User: One glutamate on the target is touched by both the framework and CDR3 of this nanobody. The target is a SMAD/FHA domain-containing protein from Basidiobolus meristosporus.

Target sequence: MRAFSLSDVSDLPPTLVLESLNGNFQTKKLELFDKVKIGRQVSAKTCPEVNNGYFNSKVLSRTHAEVWLENGQVYIKDLKSSNGTYLNNCRLSPEGVESQPFQLKNEDLLDFGVDILETDNTGKADLKPVTIMVKLTMVCKH

Starting nanobody: DVQLQASGGGSVQAGGSLRLSCVASQNIFNAKAMGWYRQVPGSQRERVALISRGIIKYAGSVEGRFTISRDNAKNSIYLQMNNLKPEDSAVYYCRAYIGGSYWGQGTQVTVSS

The two are predicted to dock like this:
């Protein structure tokens, strides 16, 4: 029986980096060993961390989307979110409808939610989407 | 379908300047983002500059030398490139996120020492 790890090529999943475009959240680095849920923080268990898909943002649904690795490719699916998941400015599914899977590619633009502008006398916007530049990187060992 | 037409490339000596233009076939007012990328043979395209609503981002290697700008009336974005260096030589592509992701055909920039 051949050893499973004879190759020096990495068999680790690519790292999915969710780079914050508008600076309103910490850039995330997700290792896709399992599916990763994307959603709004609602408890201490869903506290936003660099290595999870949780955000402190009112525009996200509690269960908003999920990302995973399948056959060497990274995918995303909307999970019936209210405000939508947008890939390259295209909404993945109608409100309340689960989307089909879509492949994520390096330098894709990903939004969770939309601008919700509550204008007062100063013109101030209250709620922003989570806007992400997607990076797909392979971790190389020495 | 959105078409992007990039132009303004050429050959200059180090320290010179060039201005790239990218004209879109559709109204860019509602584009979520637009930007410039560059590619040398054998490498992946790298992001040089991105403009998204009120946010502008630059690659660290070009910050302070390059300026991206947007003219909605002309459906165009621009890249003003000052103090050019030989390592800036590449094919430059514009990109737009307008109901999908679209690329221009590229324009060659060559900086000689």
């Amino acid at each position: 029986m051949r050893a499973f790890s004879l190759s020096d090529v990495s068999d680790l999943p690519p790292t999915l980096v969710l780079e914050s475009l508008n600076g309103n959240f910490q850039t995330k680095k997700l290792e896709l060993f399992d599916k990763v849920k994307i959603g709004r923080q609602v408890s201490a268990k869903t506290c936003p961390e660099v290595n999870n898909g949780y955000f402190n943002s009112k525009v996200l649904s509690r269960t908003h989307a999920e990302v995973w690795l399948e056959n060497g490719q990274v995918y995303i699916k909307d999970l019936k979110s209210s405000n939508g998941t947008y890939l390259n400015n295209c909404r993945l599914s109608p409100e309340g409808v689960e989307s089909q899977p879509f492949q994520l590619k390096n330098e894709d633009l990903l939004d969770f939610g939309v601008d919700i502008l509550e204008t007062d006398n100063t013109g101030k916007a209250d709620l922003k989407p989570v806007t992400i530049m997607v990076k797909l990187t392979m971790v190389c060992k020495h | 379908d959105v078409q992007l037409q990039a132009s303004g490339g050429g050959s200059v000596q180090a320290g010179g300047s060039l201005r790239l233009s990218c004209v879109a076939s559709q109204n860019i007012f509602n584009a979520k983002a637009m930007g410039w990328y560059r590619q040398v043979p054998g490498s992946q395209r790298e992001r040089v500059a991105l403009i998204s609503r009120g946010i502008i981002k630059y690659a660290g290697s070009v910050e302070g030398r390059f300026t991206i700008s947007r003219d909605n009336a002309k459906n165009s974005i621009y890249l003003q490139m000052n103090n050019l260096k030989p390592e800036d030589s590449a094919v430059y592509y514009c990109r737009a996120y307008i109901g999908g992701s679209y690329w221009g055909q590229g324009t060659q920039v060559t900086v000689s020492s």

How do they meet?

Expert: All structures and binding changes here come from computation, not experiment. Numbering is sequential along each chain, not by antibody convention. That glutamate, the target's Glu107, lies in a strand and meets the binder's Tyr37, Arg47, Arg95 and Tyr97. Beside it are the target's hydrophobic Leu21, Leu109 and Met133. Mutations are always in the binder, and each design is compared with the reference, the best so far.

User: What about phenylalanine in place of Leu50 and glycine in place of Ser101?

Expert: Predicted binding is weaker. In CDR2, Phe50 still rests on the target's Leu21 and Met133, but in CDR3, Gly101 nearly loses the serine's contact with target Asn88. Either mutation could be responsible.

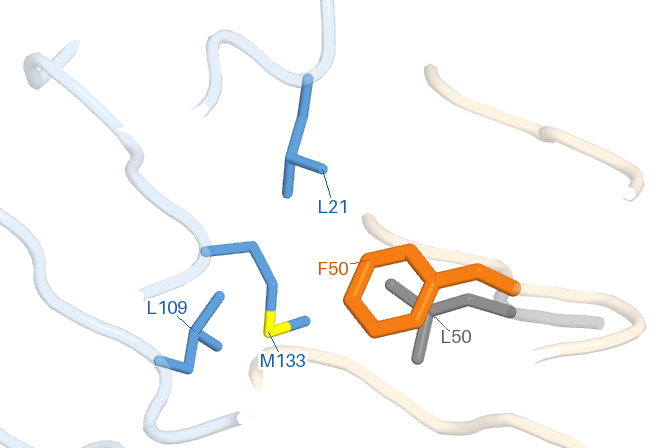
Phenylalanine in place of Leu50 near Leu21 and Met133, with the old side chain gray, the new orange and target residues blue. Only one of the repeated predictions is pictured each time, with dashes for its possible hydrogen bonds; some don't hold up in repeat predictions, and the text doesn't count them.

User: Alanine in place of Tyr97, with serine in place of Ile98?

Expert: A large predicted loss, with no reliable binding pose. Tyr97 lies against the target's Asn88 and Leu109 and hydrogen-bonds to its Glu107 backbone, while Ile98 hardly reaches the target. Removing the ring is the likelier cause.

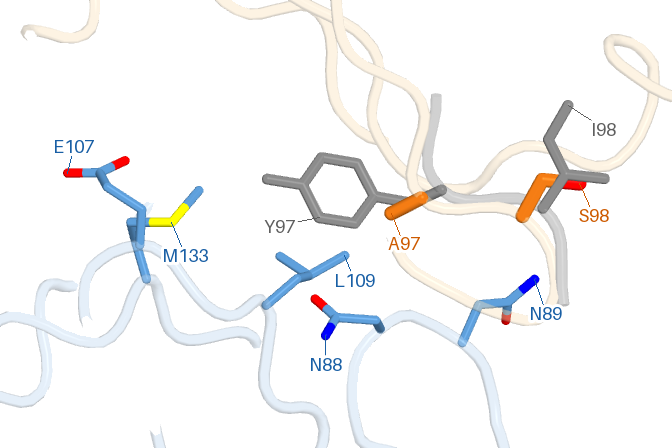
Alanine in place of Tyr97 and serine in place of Ile98, near target Asn88, Glu107 and Leu109.

User: Threonine in place of Arg53 and glutamate in place of Arg95?

Expert: Predicted binding is much weaker, and the pose uncertain. Arg53 forms a salt bridge with the target's Asp115, and Arg95 hydrogen-bonds to its Glu107 backbone. Trading positive charges for a negative one probably suits this acidic surface poorly.

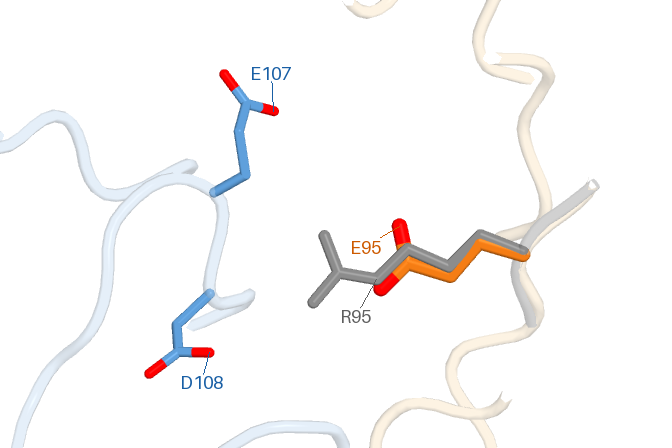
Glutamate in place of Arg95, laid onto the reference pose beside target Glu107 and Asp108.

User: Glycine in place of Ile55, threonine in place of Lys57 and phenylalanine in place of Gly99?

Expert: These give a predicted loss. Positions 55 and 57 let go of the target's Asn22 and Leu21, and Phe99, like the glycine, only grazes the target loop from Asn88 to Cys90.

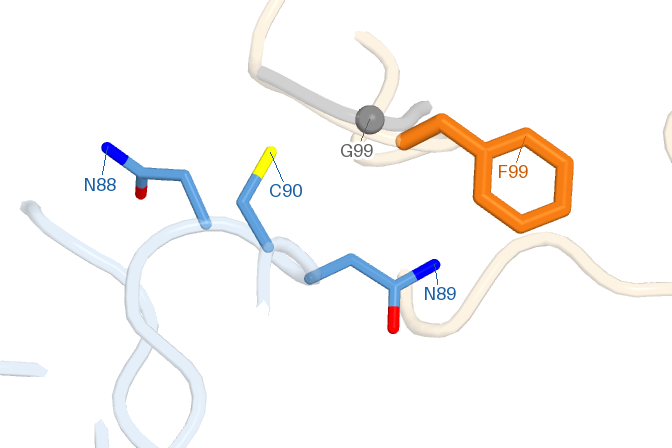
Phenylalanine in place of Gly99 beside target Asn88, Asn89 and Cys90.

User: Histidine in place of Ile55, with tryptophan in place of Gly100?

Expert: The predicted loss is large, and no dependable pose emerges. Ile55 rests on the target's Asn22, and Gly100 hydrogen-bonds to its Asn88, backbone to backbone. That close approach may leave no room for a side chain.

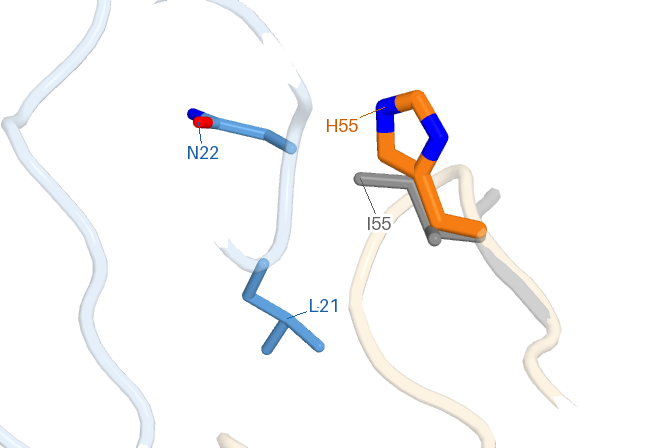
Histidine in place of Ile55, laid onto the reference pose near target Leu21 and Asn22.

User: Threonine in place of Leu50 and alanine in place of Gly100?

Expert: Again predicted binding is much weaker, without a settled pose. Threonine offers less hydrophobic surface for the target's Leu21 and Met133, and even a methyl group at 100 might disturb the backbone bond.

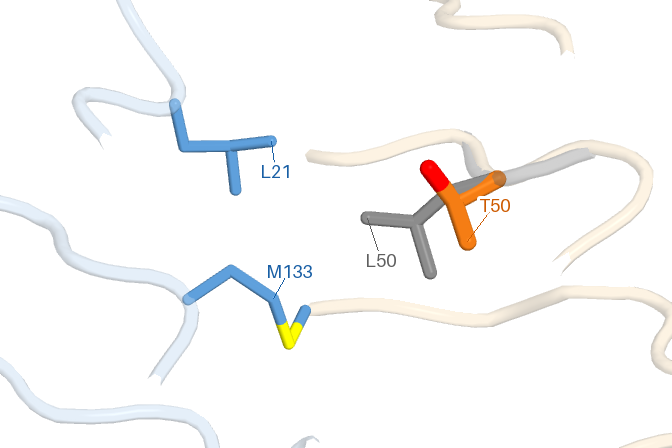
Threonine in place of Leu50, laid onto the reference pose near target Leu21 and Met133.

User: Phenylalanine in place of Tyr97 and glutamate in place of Gly100?

Expert: Another large predicted loss, with the pose unresolved. Phenylalanine keeps the ring but lacks the hydroxyl for bonding to the target's Glu107 backbone, while glutamate adds bulk and charge where glycine meets the target's Asn88.

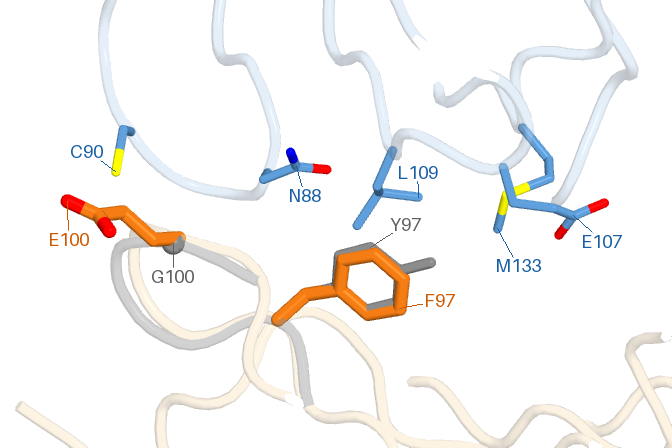
Phenylalanine in place of Tyr97 and glutamate in place of Gly100, laid onto the reference pose near target Asn88 and Glu107.

User: Isoleucine in place of Tyr97, with phenylalanine in place of Gly100?

Expert: Predicted binding is far weaker, and no pose is trustworthy. Both CDR3 residues that hydrogen-bond around the target's Asn88 and Glu107 here are replaced at once, so their effects cannot be separated.

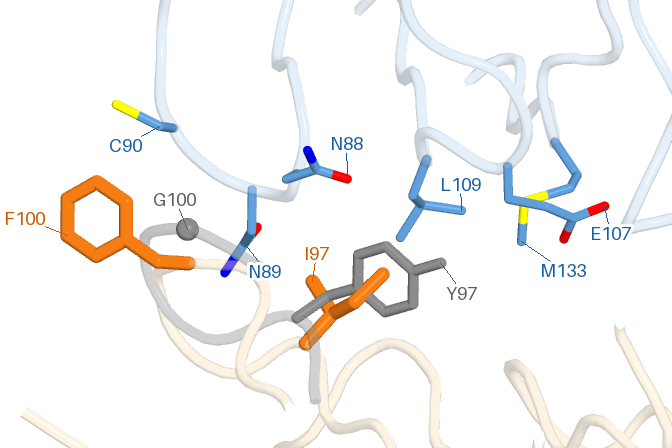
Isoleucine in place of Tyr97 and phenylalanine in place of Gly100, near target Asn88, Glu107 and Leu109.

User: Arginine in place of Lys32 and lysine in place of Arg95?

Expert: A predicted gain, making this the new reference. In CDR1, Arg32 keeps the lysine's packing on the target's Asn89 and Leu109, adding a salt bridge to its Asp111 and a hydrogen bond to its Thr131. Lys95 retains the bond to the target's Glu107 backbone. Arginine's longer reach at 32 plausibly explains the gain, though it is not tested alone.

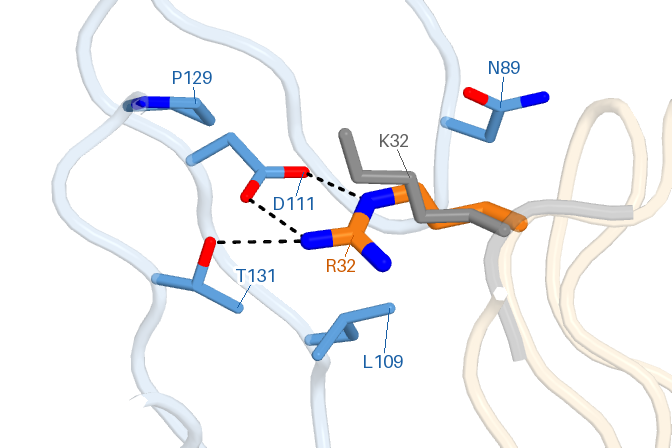
Arginine in place of Lys32 among target Asn89, Leu109, Asp111 and Thr131.

User: Aspartate in place of Ser52 and leucine in place of Ile55?

Expert: Predicted binding is about the same, so the reference stays. Asp52 only brushes the target, and Leu55 adds contact with target Leu21 to that with Asn22, to no evident benefit.

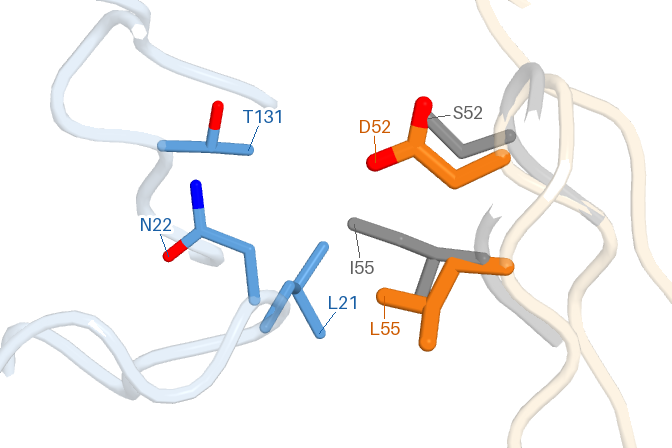
Leucine in place of Ile55 and aspartate in place of Ser52, near target Leu21, Asn22 and Thr131.

User: Aspartate in place of Ile55, with phenylalanine in place of Tyr97?

Expert: There is little predicted change, and neither is kept. Asp55 loosens from the target's Asn22, while the binder's Lys57 gains a salt bridge to target Glu19. Phe97 loses the hydrogen bond but stays packed, so the ring seems to matter more than the hydroxyl. That casts suspicion on Glu100 in the earlier pairing.

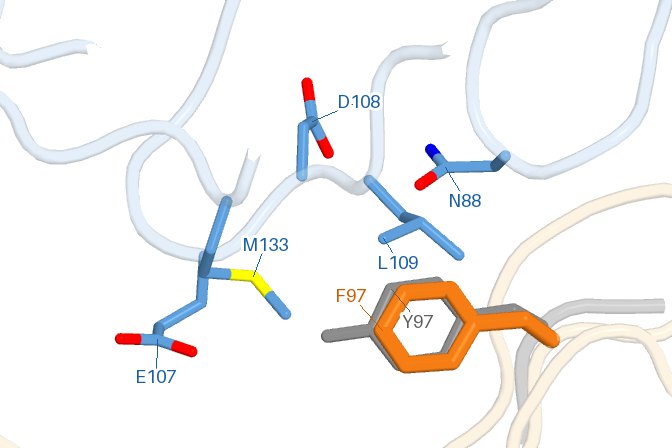
Phenylalanine in place of Tyr97 near target Asn88, Glu107 and Leu109.

User: Isoleucine in place of Arg32 and valine in place of Leu50?

Expert: Predicted binding is much weaker. Ile32 keeps the packing but cannot bond to the target's Asp111 and Thr131, and the shorter Val50 scarcely reaches its Leu21. The binder's Arg53 picks up those two polar partners, apparently without making up the loss.

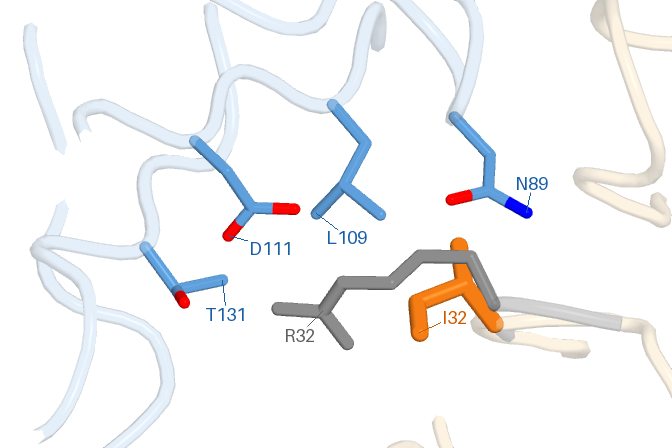
Isoleucine in place of Arg32 near target Leu109, Asp111 and Thr131.

User: Asparagine in place of Ala33 and arginine in place of Lys95?

Expert: A large predicted loss, with no convincing pose. Arginine at 95 bonds to the target's Glu107 backbone in the starting design, so Asn33 is more suspect. It may crowd the target's Leu109, which alanine just skims.

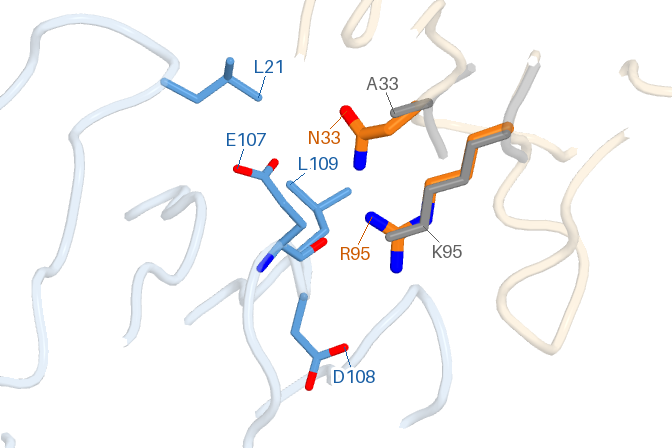
Arginine in place of Lys95 and asparagine in place of Ala33, laid onto the reference pose near target Glu107 and Leu109.

User: Isoleucine in place of Leu50, tryptophan in place of Tyr97 and leucine in place of Gly99?

Expert: Predicted binding is stronger, and all three enter the reference. Ile50 stays on the target's Leu21. Trp97 preserves the tyrosine's contacts and extends to target Met133, while Leu99 settles against target Cys90. Fuller hydrophobic packing is a plausible reason.

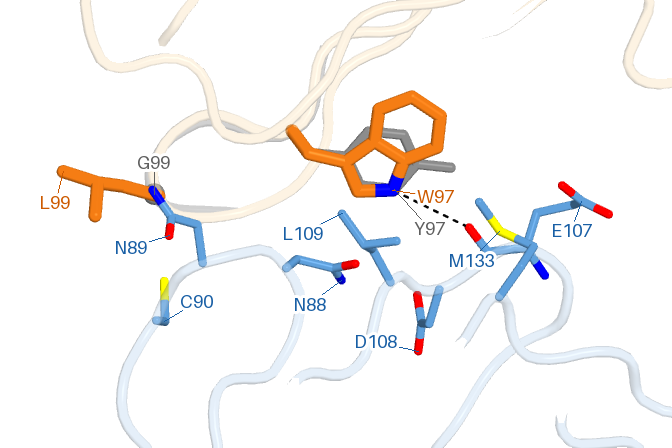
Tryptophan in place of Tyr97 and leucine in place of Gly99, near target Cys90, Leu109 and Met133.

User: Glycine in place of Ile55, with tyrosine in place of Trp97?

Expert: Predicted binding holds level, and the reference stands. Contacts with the target's Asn22 and Met133 disappear at no apparent cost, suggesting that tryptophan alone does not account for the previous gain.

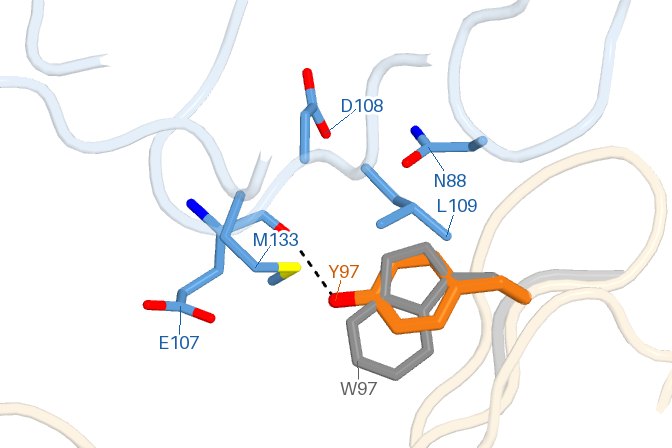
Tyrosine in place of Trp97 near target Glu107, Leu109 and Met133.

User: Glutamine in place of Asn30, methionine in place of Arg53 and lysine in place of Ser101?

Expert: Together they bring a large predicted loss. Gln30 remains marginal, and Lys101 gains a salt bridge to the target's Asp108, but Met53 gives up the one to its Asp115. That lost bridge may be the greater influence.

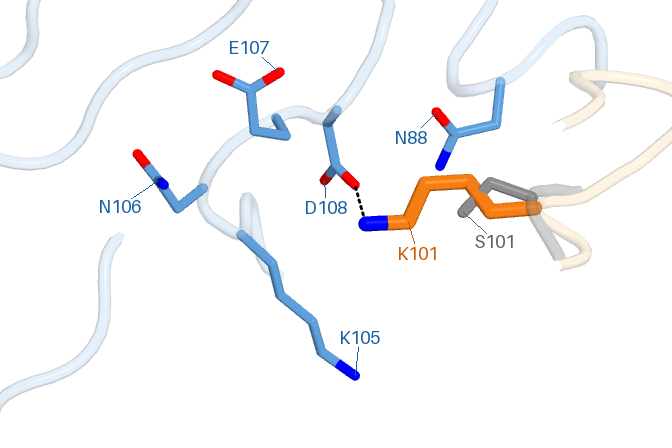
Lysine in place of Ser101 near target Asn88 and Asp108.

User: Glycine in place of Arg32 and glutamine in place of Trp97?

Expert: Predicted binding is far weaker, with no firm pose. Both original side chains cover the target's Leu109 and make polar bonds nearby. Glycine can do neither, and glutamine lacks the ring.

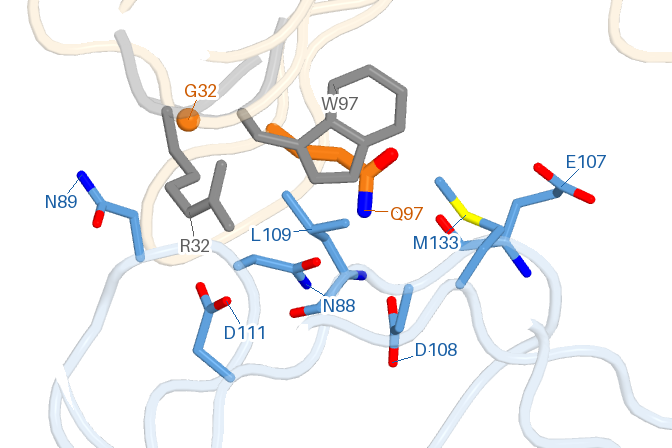
Glutamine in place of Trp97 and glycine in place of Arg32, laid onto the reference pose near target Leu109 and Asp111.

User: Serine in place of Arg32, isoleucine in place of Leu99 and proline in place of Gly100?

Expert: The predicted loss is large. Ile99 still meets the target's Cys90, but Ser32 loses nearly all the arginine's contacts. Pro100, which has no backbone NH, drops the bond to target Asn88.

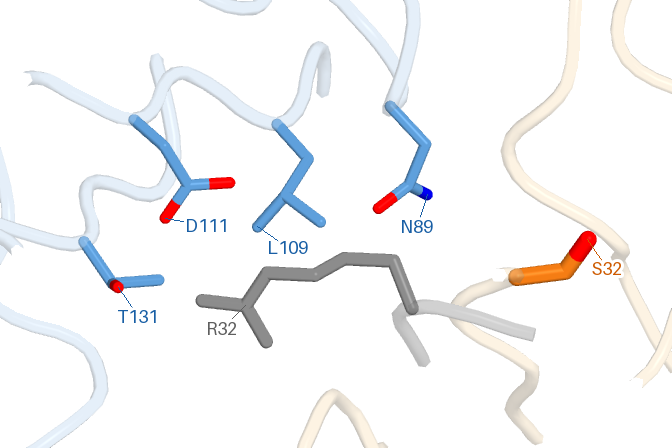
Serine in place of Arg32 near target Asn89, Leu109 and Asp111.

User: Which design is best overall?

Expert: The one carrying Arg32, Ile50, Lys95, Trp97 and Leu99. Its predicted binding is much stronger than the start's, with a confidently modelled interface.

Final sequence: DVQLQASGGGSVQAGGSLRLSCVASQNIFNARAMGWYRQVPGSQRERVAIISRGIIKYAGSVEGRFTISRDNAKNSIYLQMNNLKPEDSAVYYCKAWILGSYWGQGTQVTVSS

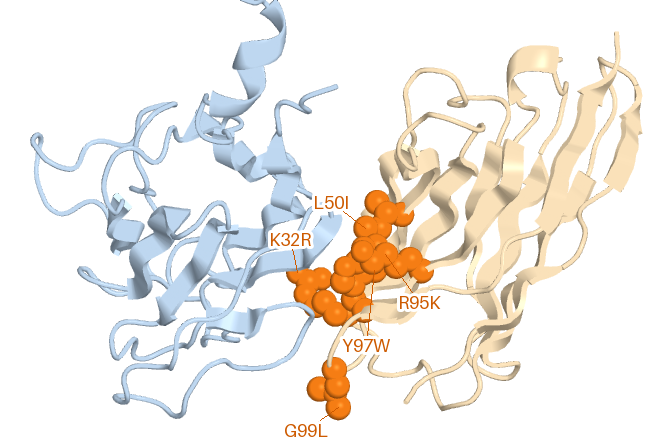
The final complex, with the target pale blue, the binder pale orange and side chains that differ from the start as orange spheres.

User: So what does this target want?

Expert: The predictions favor positive side chains facing its acidic ones: binder Arg32 at target Asp111, Arg53 at Asp115, and lysine or arginine at 95 by the Glu107 backbone. The binder's Tyr37 and Arg47 also hold Glu107 but are never varied. For packing, the predictions favor an aromatic ring at binder position 97 over target Leu109, leucine or isoleucine at 50 against Leu21, and perhaps leucine at 99 against Cys90. Binder position 55 appears tolerant.

They disfavor replacing Gly100, removing the ring at 97, losing the charge at 32, 53 or 95, shortening 50, and possibly enlarging Ala33. Since mutations always come in combination, each of these preferences is an inference.